User: The target, the protein component of ribonuclease P from Rhodocyclales, is: MPRAVVDQGFRGEHRLRKTDEFSSVFAFRRTLRGKHFELLFRPNAKASARLGVIIAKKFARSAVKRNLIRRIVRESFRLSRGGLPERDIVVRLAIRPNAPDRRALRSEIDELFARLSQ

The starting design, a 73-residue minibinder, is: QSEEEEELSFLKDLISHLIEEQGLPVVFEASYKDGNFHISMKTINGNHVIQSRDFDDFFDRAMKILKEAEDNQ

Computed backbone of the complex, before any changes:
């Protein structure tokens, strides 16, 4: 399995990566809460929304499960991005899902992004 | 679960995320006890201990240490 381009496949101008980017969103103190996810957000001076995703091991034990949840969130963001305001957004899984229900988690995050657009 | 315990839980999740995502050589332990937030962080810059009764102050100071570790990479 080649590893030469792993970071390039997941990089983008729409991702939060650095400590100060995450810290800045938290310091703004704005949140929306769903059943399992929290969205923290702040206005940015960019042309588009940006996303960071936090999934702690205590809420999703296996790396495969954490990557699945990240993919669900990133895909919802990608499809919603054109309608999202210019915000830096941190999505945090804050409650362990009882069972992996991709449709329920996807519906939840879609709804949260829609609320942010209002 | 108290508000302080939830705040600490978020901070621990965020620090763990940043360490893992960026491959930082940082080990930390954090707790809330007797009205005080406490964290120890071992970084390449040394061993750092923060104690504060104010979560916002605690958060800012912890993030600055992590930022320095990030910048030395």

Where do they meet?

Reply: Two binder helices cover a hydrophobic patch formed by the target's Phe22, Phe26 and Ile54. Around it lie the target's basic Arg15, Arg17, Lys18, Arg29, Lys58 and Arg92, with Thr19 at the start of a helix. All structures and outcomes here are computed predictions, not measurements.

User: How does the binder with p.Asp56Gly and p.Glu70Asp compare with the start?

Reply: It is predicted to fare far worse, so the start remains the incumbent, the best design so far. Both positions are in the second helix. Gly56 loses the salt bridge to the target's Arg29. Glu70 packs on the target's Lys18 and hydrogen-bonds to Thr19, including its backbone, whereas the shorter Asp70 only grazes Thr19. Either loss could be responsible.

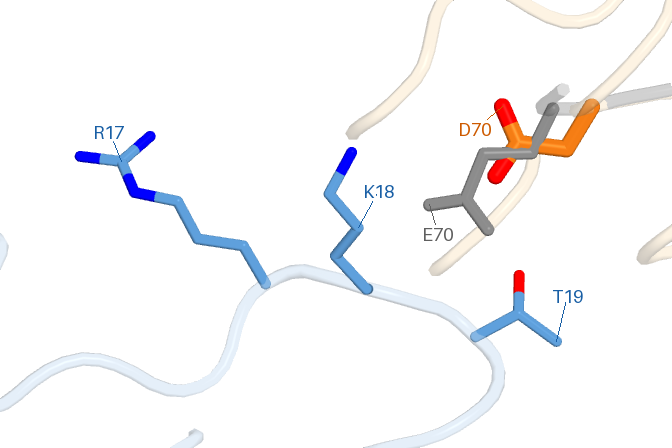
Position 70 in p.Glu70Asp, with the old side chain gray, the new one orange and the target's Arg17, Lys18 and Thr19 blue. Only one of the repeated predictions is pictured each time, with dashes for its possible hydrogen bonds; the text follows the consensus of the predictions, so the two can differ.

User: What would you anticipate from p.Glu7Leu with p.Ser9Glu?

Reply: A predicted improvement, and the pair becomes the incumbent. In the first helix, Glu7 has no steady contact, but Leu7 packs on the target's Phe26. Glu9 turns serine's hydrogen bond to the target's Lys58 into a salt bridge. Both suit their partners chemically, and this round cannot divide the credit.

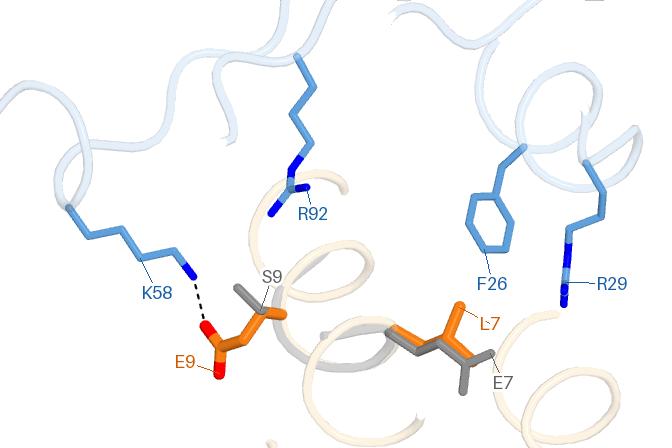
p.Glu7Leu and p.Ser9Glu beside the target's Phe26, Arg29, Lys58 and Arg92.

User: Do p.Glu9Val and p.Glu70Ala help or harm?

Reply: They are predicted to do great harm. Val9 cannot form the salt bridge and only brushes the target's Lys58 and Arg92, while Ala70 loses hold of Lys18 and Thr19. Two carboxylates go at once, so their shares are unclear.

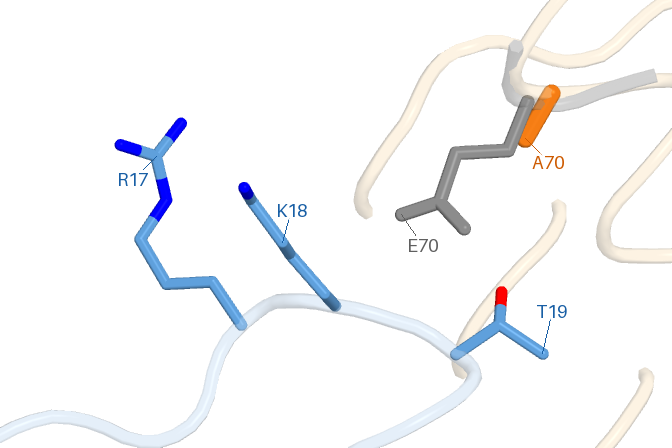
p.Glu70Ala beside the target's Arg17, Lys18 and Thr19.

User: Is p.Asp13Gln with p.Glu21Ala a gain-of-binding variant?

Reply: No, it is predicted to lose binding. Gln13 still packs on the target's Ala56, but trades aspartate's salt bridges with Lys58 and Arg92 for a hydrogen bond to Arg92. Ala21 drops the incumbent's salt bridge to the target's Arg15, and binder Phe10 leaves the target's Leu40. Removing negative charge from this basic surface plausibly explains the decline.

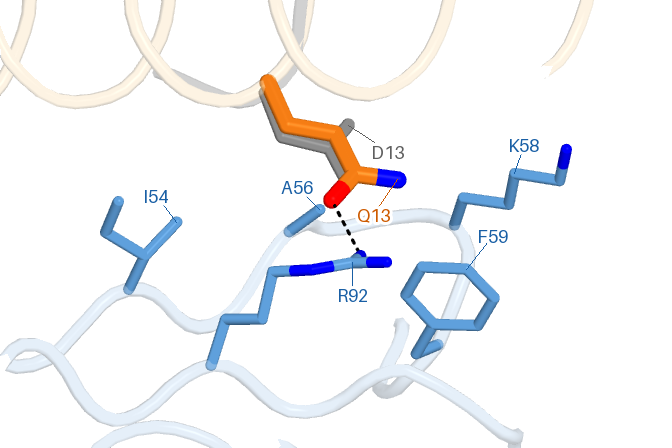
p.Asp13Gln beside the target's Ile54, Ala56, Lys58, Phe59 and Arg92.

User: Evaluate p.Glu70Gln against the incumbent.

Reply: It probably underperforms by a wide margin. Gln70 keeps a hydrogen bond to the target's Thr19 but loses the backbone bond and the packing on Lys18. Binder Met63 and Leu66 also slip off the target's Ser23 and Thr19. Glutamine is about glutamate's size, so the charge seems to matter, perhaps because a carboxylate suits the exposed backbone NH groups at the start of a helix.

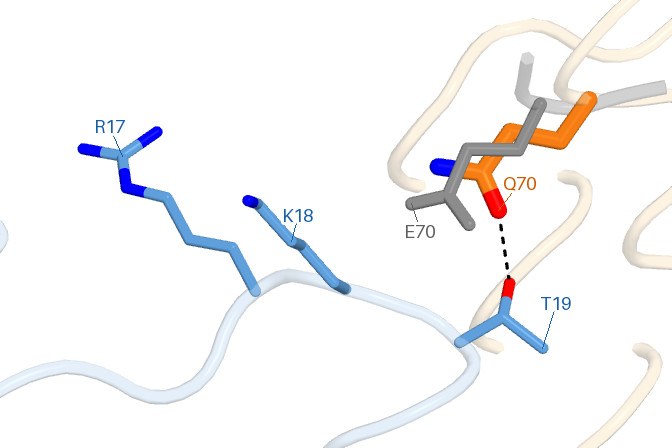
p.Glu70Gln beside the target's Arg17, Lys18 and Thr19.

User: What outcome would you expect from p.Phe55Tyr?

Reply: A decline, by prediction. Phe55, in the second helix, packs on the target's Phe26. Tyr55 has no steady contact, and binder Leu66 loses the target's Thr19. The added hydroxyl may fit poorly in these hydrophobic surroundings.

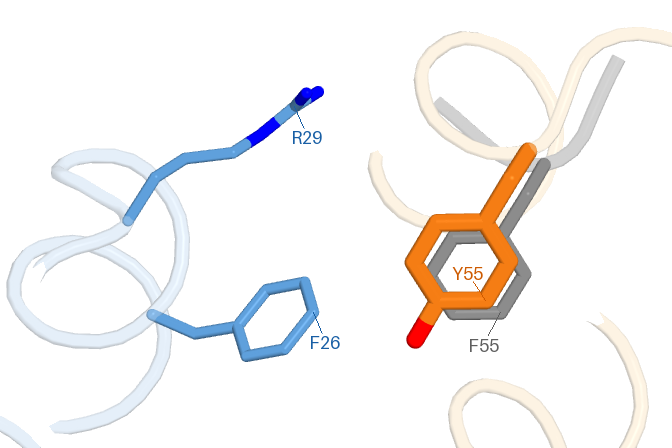
p.Phe55Tyr beside the target's Phe26 and Arg29.

User: Tell me plainly whether p.Phe10Gln helps or harms.

Reply: It is predicted to help, and joins the incumbent. Phe10 packs on the target's Phe26, Leu40 and Arg92; Gln10 keeps Arg92 and hydrogen-bonds to the target's Glu38. Binder Asp13, Leu14 and Phe59 gain packing on the target's Arg92, Phe26 and Ala27 respectively, though binder Phe55 leaves Phe26. A slimmer polar side chain seems to suit this charged edge and may let its neighbors settle closer.

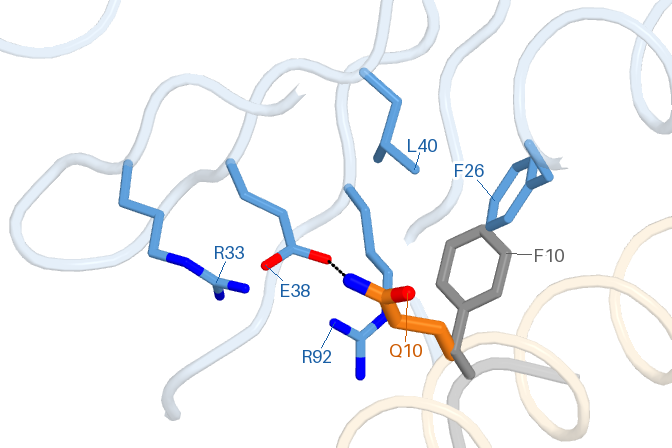
p.Phe10Gln beside the target's Phe26, Arg33, Glu38, Leu40 and Arg92.

User: Should p.Gln22Gly with p.Asp60Ala count as a gain of binding?

Reply: No, predicted binding is neutral, and the incumbent stays. Gly22 gives up glutamine's hydrogen bond to the backbone of the target's Arg17, which appears dispensable. Binder position 60 has no steady contact either way.

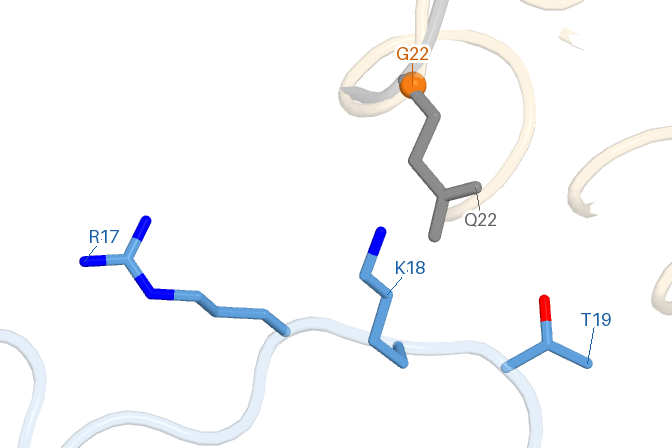
p.Gln22Gly beside the target's Arg17, Lys18 and Thr19.

User: How do p.Glu3Asp and p.Glu70Met compare with the incumbent?

Reply: They probably fall far short of it. Position 3 makes no steady contact with either residue. Met70 packs on the target's Thr19 but loses the hydrogen bonds and the contact with Lys18. Binder Gln10, Leu14 and Gln22 also lose contacts with the target's Arg92, Ile54 and Arg17. Given p.Glu70Gln, the missing carboxylate is the likelier cause.

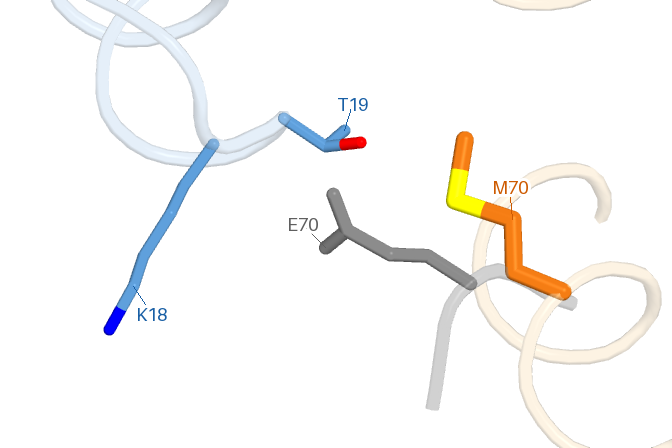
p.Glu70Met beside the target's Lys18 and Thr19.

User: What would you anticipate from p.Glu6Arg?

Reply: Essentially no predicted change. Glu6, early in the first helix, only skims the target's Arg33. Arg6 puts a like charge nearby without evident cost, perhaps because flexible side chains at the rim can avoid each other.

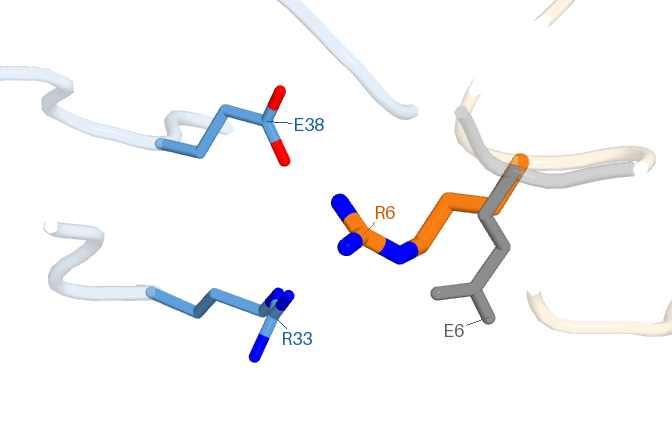
p.Glu6Arg beside the target's Arg33 and Glu38.

User: Does p.Asn36Ile help or harm?

Reply: Neither, really, in the prediction. Position 36, in the binder's second strand, has no steady target contact before or after. Binder Asp13 loses its packing on the target's Arg92 but keeps its salt bridges.

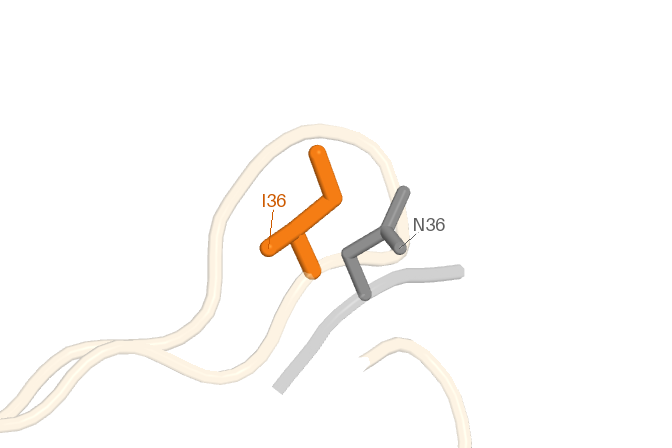
p.Asn36Ile, with no target residue close enough to draw.

User: Does combining p.Glu6Arg and p.Gln22Gly gain binding?

Reply: No, it is expected to be neutral. Arg6 again sits near the target's Arg33, and Gly22 again loses the bond to the Arg17 backbone. Even together, these peripheral changes seem to matter little.

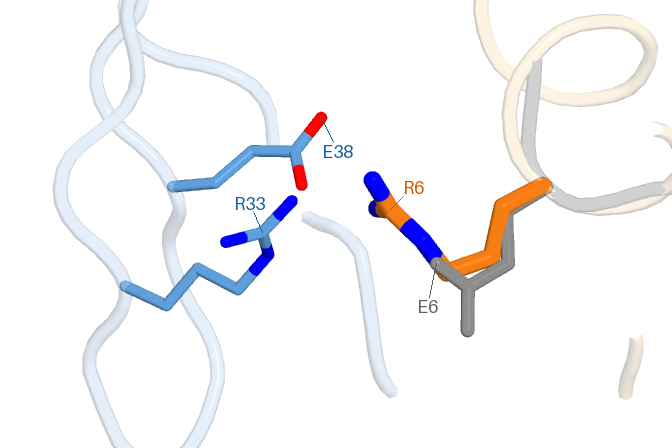
p.Glu6Arg beside the target's Arg33 and Glu38.

User: Evaluate p.Gln1Met against the incumbent.

Reply: It probably matches it. At the binder's N-terminus, neither glutamine nor methionine engages the target steadily.

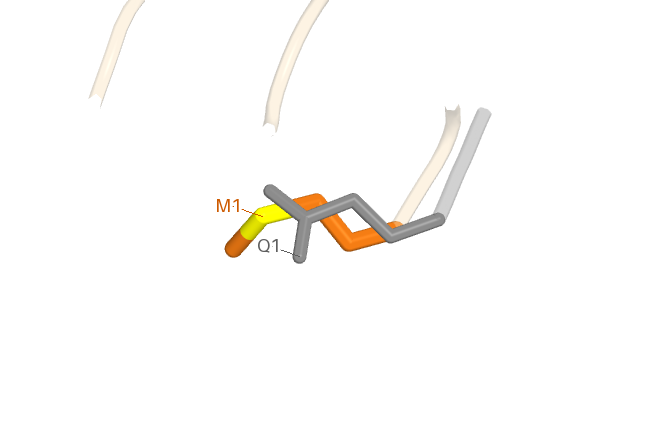
p.Gln1Met, with no target residue close enough to draw.

User: What would you expect from p.Gln1Met together with p.Glu4Pro?

Reply: Much the same predicted binding. Neither position holds the target before or after. Proline often disrupts helices but is commonly tolerated near their start, where position 4 sits.

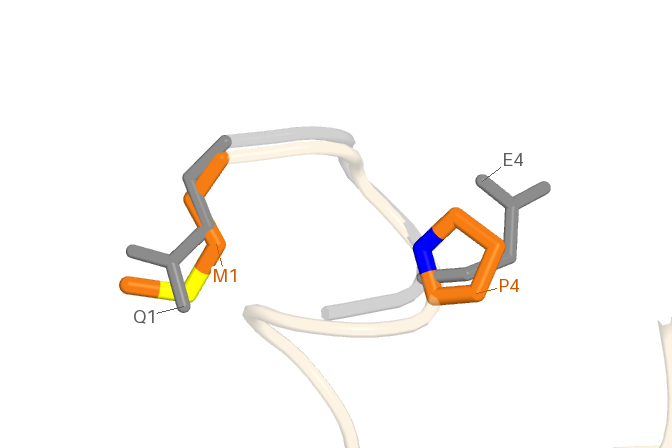
p.Gln1Met and p.Glu4Pro, with no target residue close enough to draw.

User: Are p.Glu21Leu and p.Phe59Leu helpful or harmful?

Reply: Neither, the prediction says. Leu21 exchanges the salt bridge to the target's Arg15 for packing on Arg17. Binder Leu59 keeps the target's Phe26 and Ala27 but loses Ser23. Binder Glu70 loses its packing and its bond to the Thr19 side chain, yet keeps the backbone bond, which may be the part that matters most.

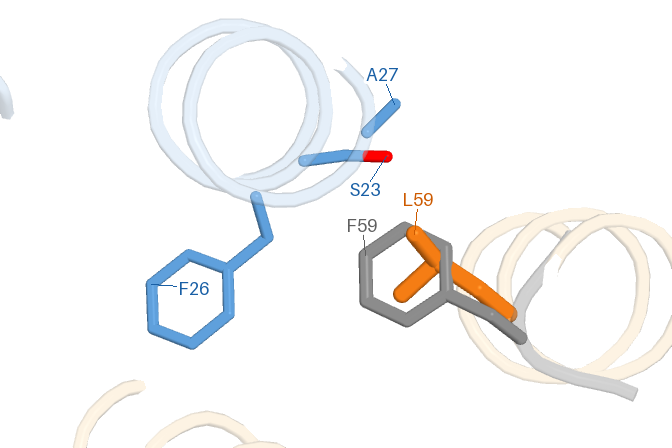
p.Phe59Leu beside the target's Ser23, Phe26 and Ala27.

User: Is p.Asp13Ser with p.Leu14Glu a gain-of-binding variant?

Reply: No, it is predicted to be far worse, and its placement on the target is too uncertain to read new contacts. In the incumbent, Asp13 pairs with the target's Lys58 and Arg92, and Leu14 rests on Phe22, Phe26 and Ile54. Losing those salt bridges or pushing a charge into the hydrophobic patch could each be damaging.

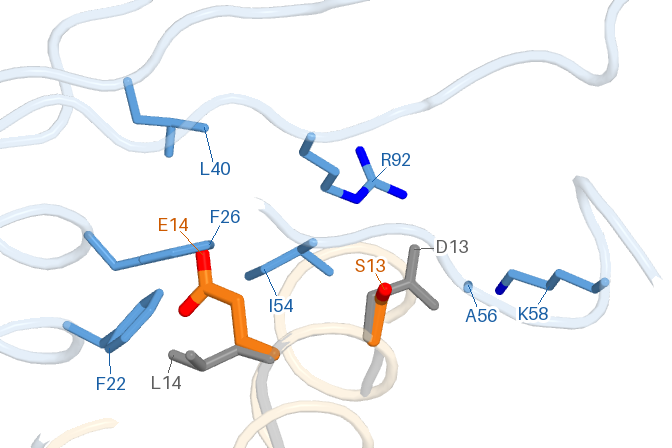
p.Asp13Ser and p.Leu14Glu, laid onto the incumbent's pose, near the target's Phe22, Phe26, Ile54, Lys58 and Arg92.

User: How do p.Glu21Leu and p.Met63Val measure up to the incumbent?

Reply: They probably match it. Leu21 gives up the target's Arg15 to pack on Arg17 and Phe22, while Val63 keeps methionine's contact with Ser23. Binder Gln22 gains a hydrogen bond to the target's Thr19, but binder Gln10, Leu14 and Phe59 lose packing on Arg92, Ile54 and Ala27. Gains and losses may cancel.

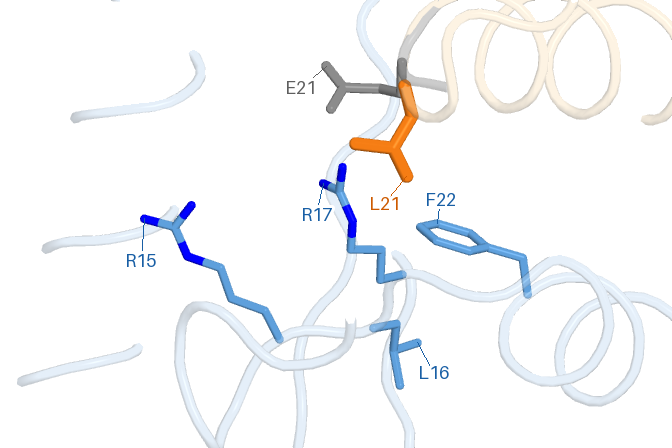
p.Glu21Leu beside the target's Arg15, Leu16, Arg17 and Phe22.

User: What outcome would you anticipate from p.Tyr32Phe?

Reply: No real change is predicted. The substitution removes a hydroxyl in the binder's first strand, where neither ring has a steady target contact.

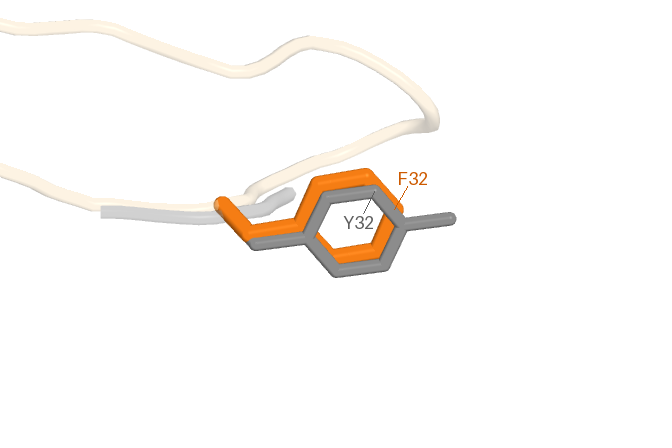
p.Tyr32Phe, with no target residue close enough to draw.

User: Does p.Leu66Val help or harm?

Reply: Neither, as modelled. In the second helix, Val66 packs on the target's Thr19 as leucine does, so a smaller hydrophobic side chain seems sufficient.

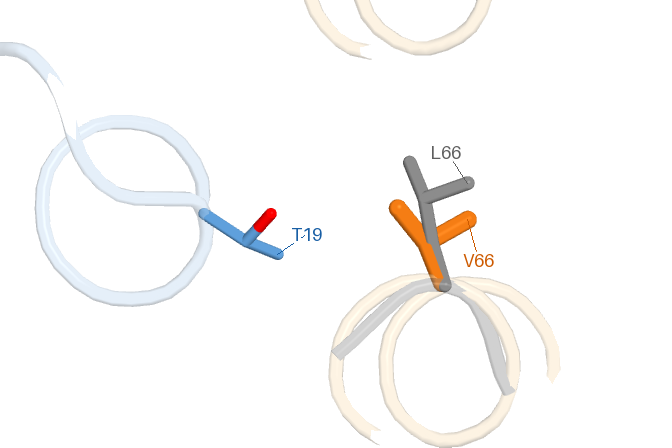
p.Leu66Val beside the target's Thr19.

User: Which design comes out best overall?

Reply: The one carrying p.Glu7Leu, p.Ser9Glu and p.Phe10Gln. It is predicted to bind far better than the start, with a confidently modelled interface, although Leu7 no longer shows a steady target contact.

Its sequence is: QSEEEELLEQLKDLISHLIEEQGLPVVFEASYKDGNFHISMKTINGNHVIQSRDFDDFFDRAMKILKEAEDNQ

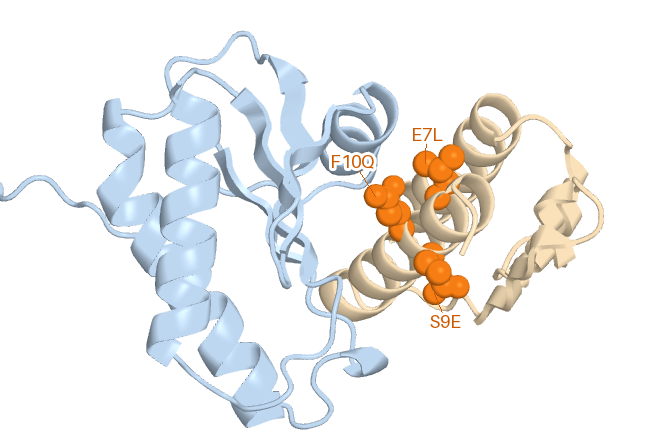
The final complex, with the target pale blue, the binder pale orange and the side chains that differ from the start as orange spheres.

User: What does this target want from a binder?

Reply: The predictions favor a hydrophobic center bordered by well-placed carboxylates. Binder Leu14, His17, Leu18 and Phe59 cover the patch around the target's Phe22, Phe26 and Ile54, though His17 and Leu18 go untested. The clearest preference is for glutamate at binder position 70, bonded to the backbone of the target's Thr19: every variant replacing it is predicted to be far worse.

Binder Glu9 and Asp13 pair with the target's Lys58, Asp13 also with Arg92, and Asp56 with Arg29. These look worth keeping, although none is changed alone. Glutamine is favored over phenylalanine at binder position 10, facing the target's Glu38.

Binder positions 6, 21 and 22 tolerate some change, and 59, 63 and 66 accept smaller hydrophobic residues in the variants tried. Substitutions away from the interface bring no predicted gain. The predictions argue against shortening or neutralizing Glu70, against tyrosine at position 55, and against losing Asp13's charge while placing one at position 14.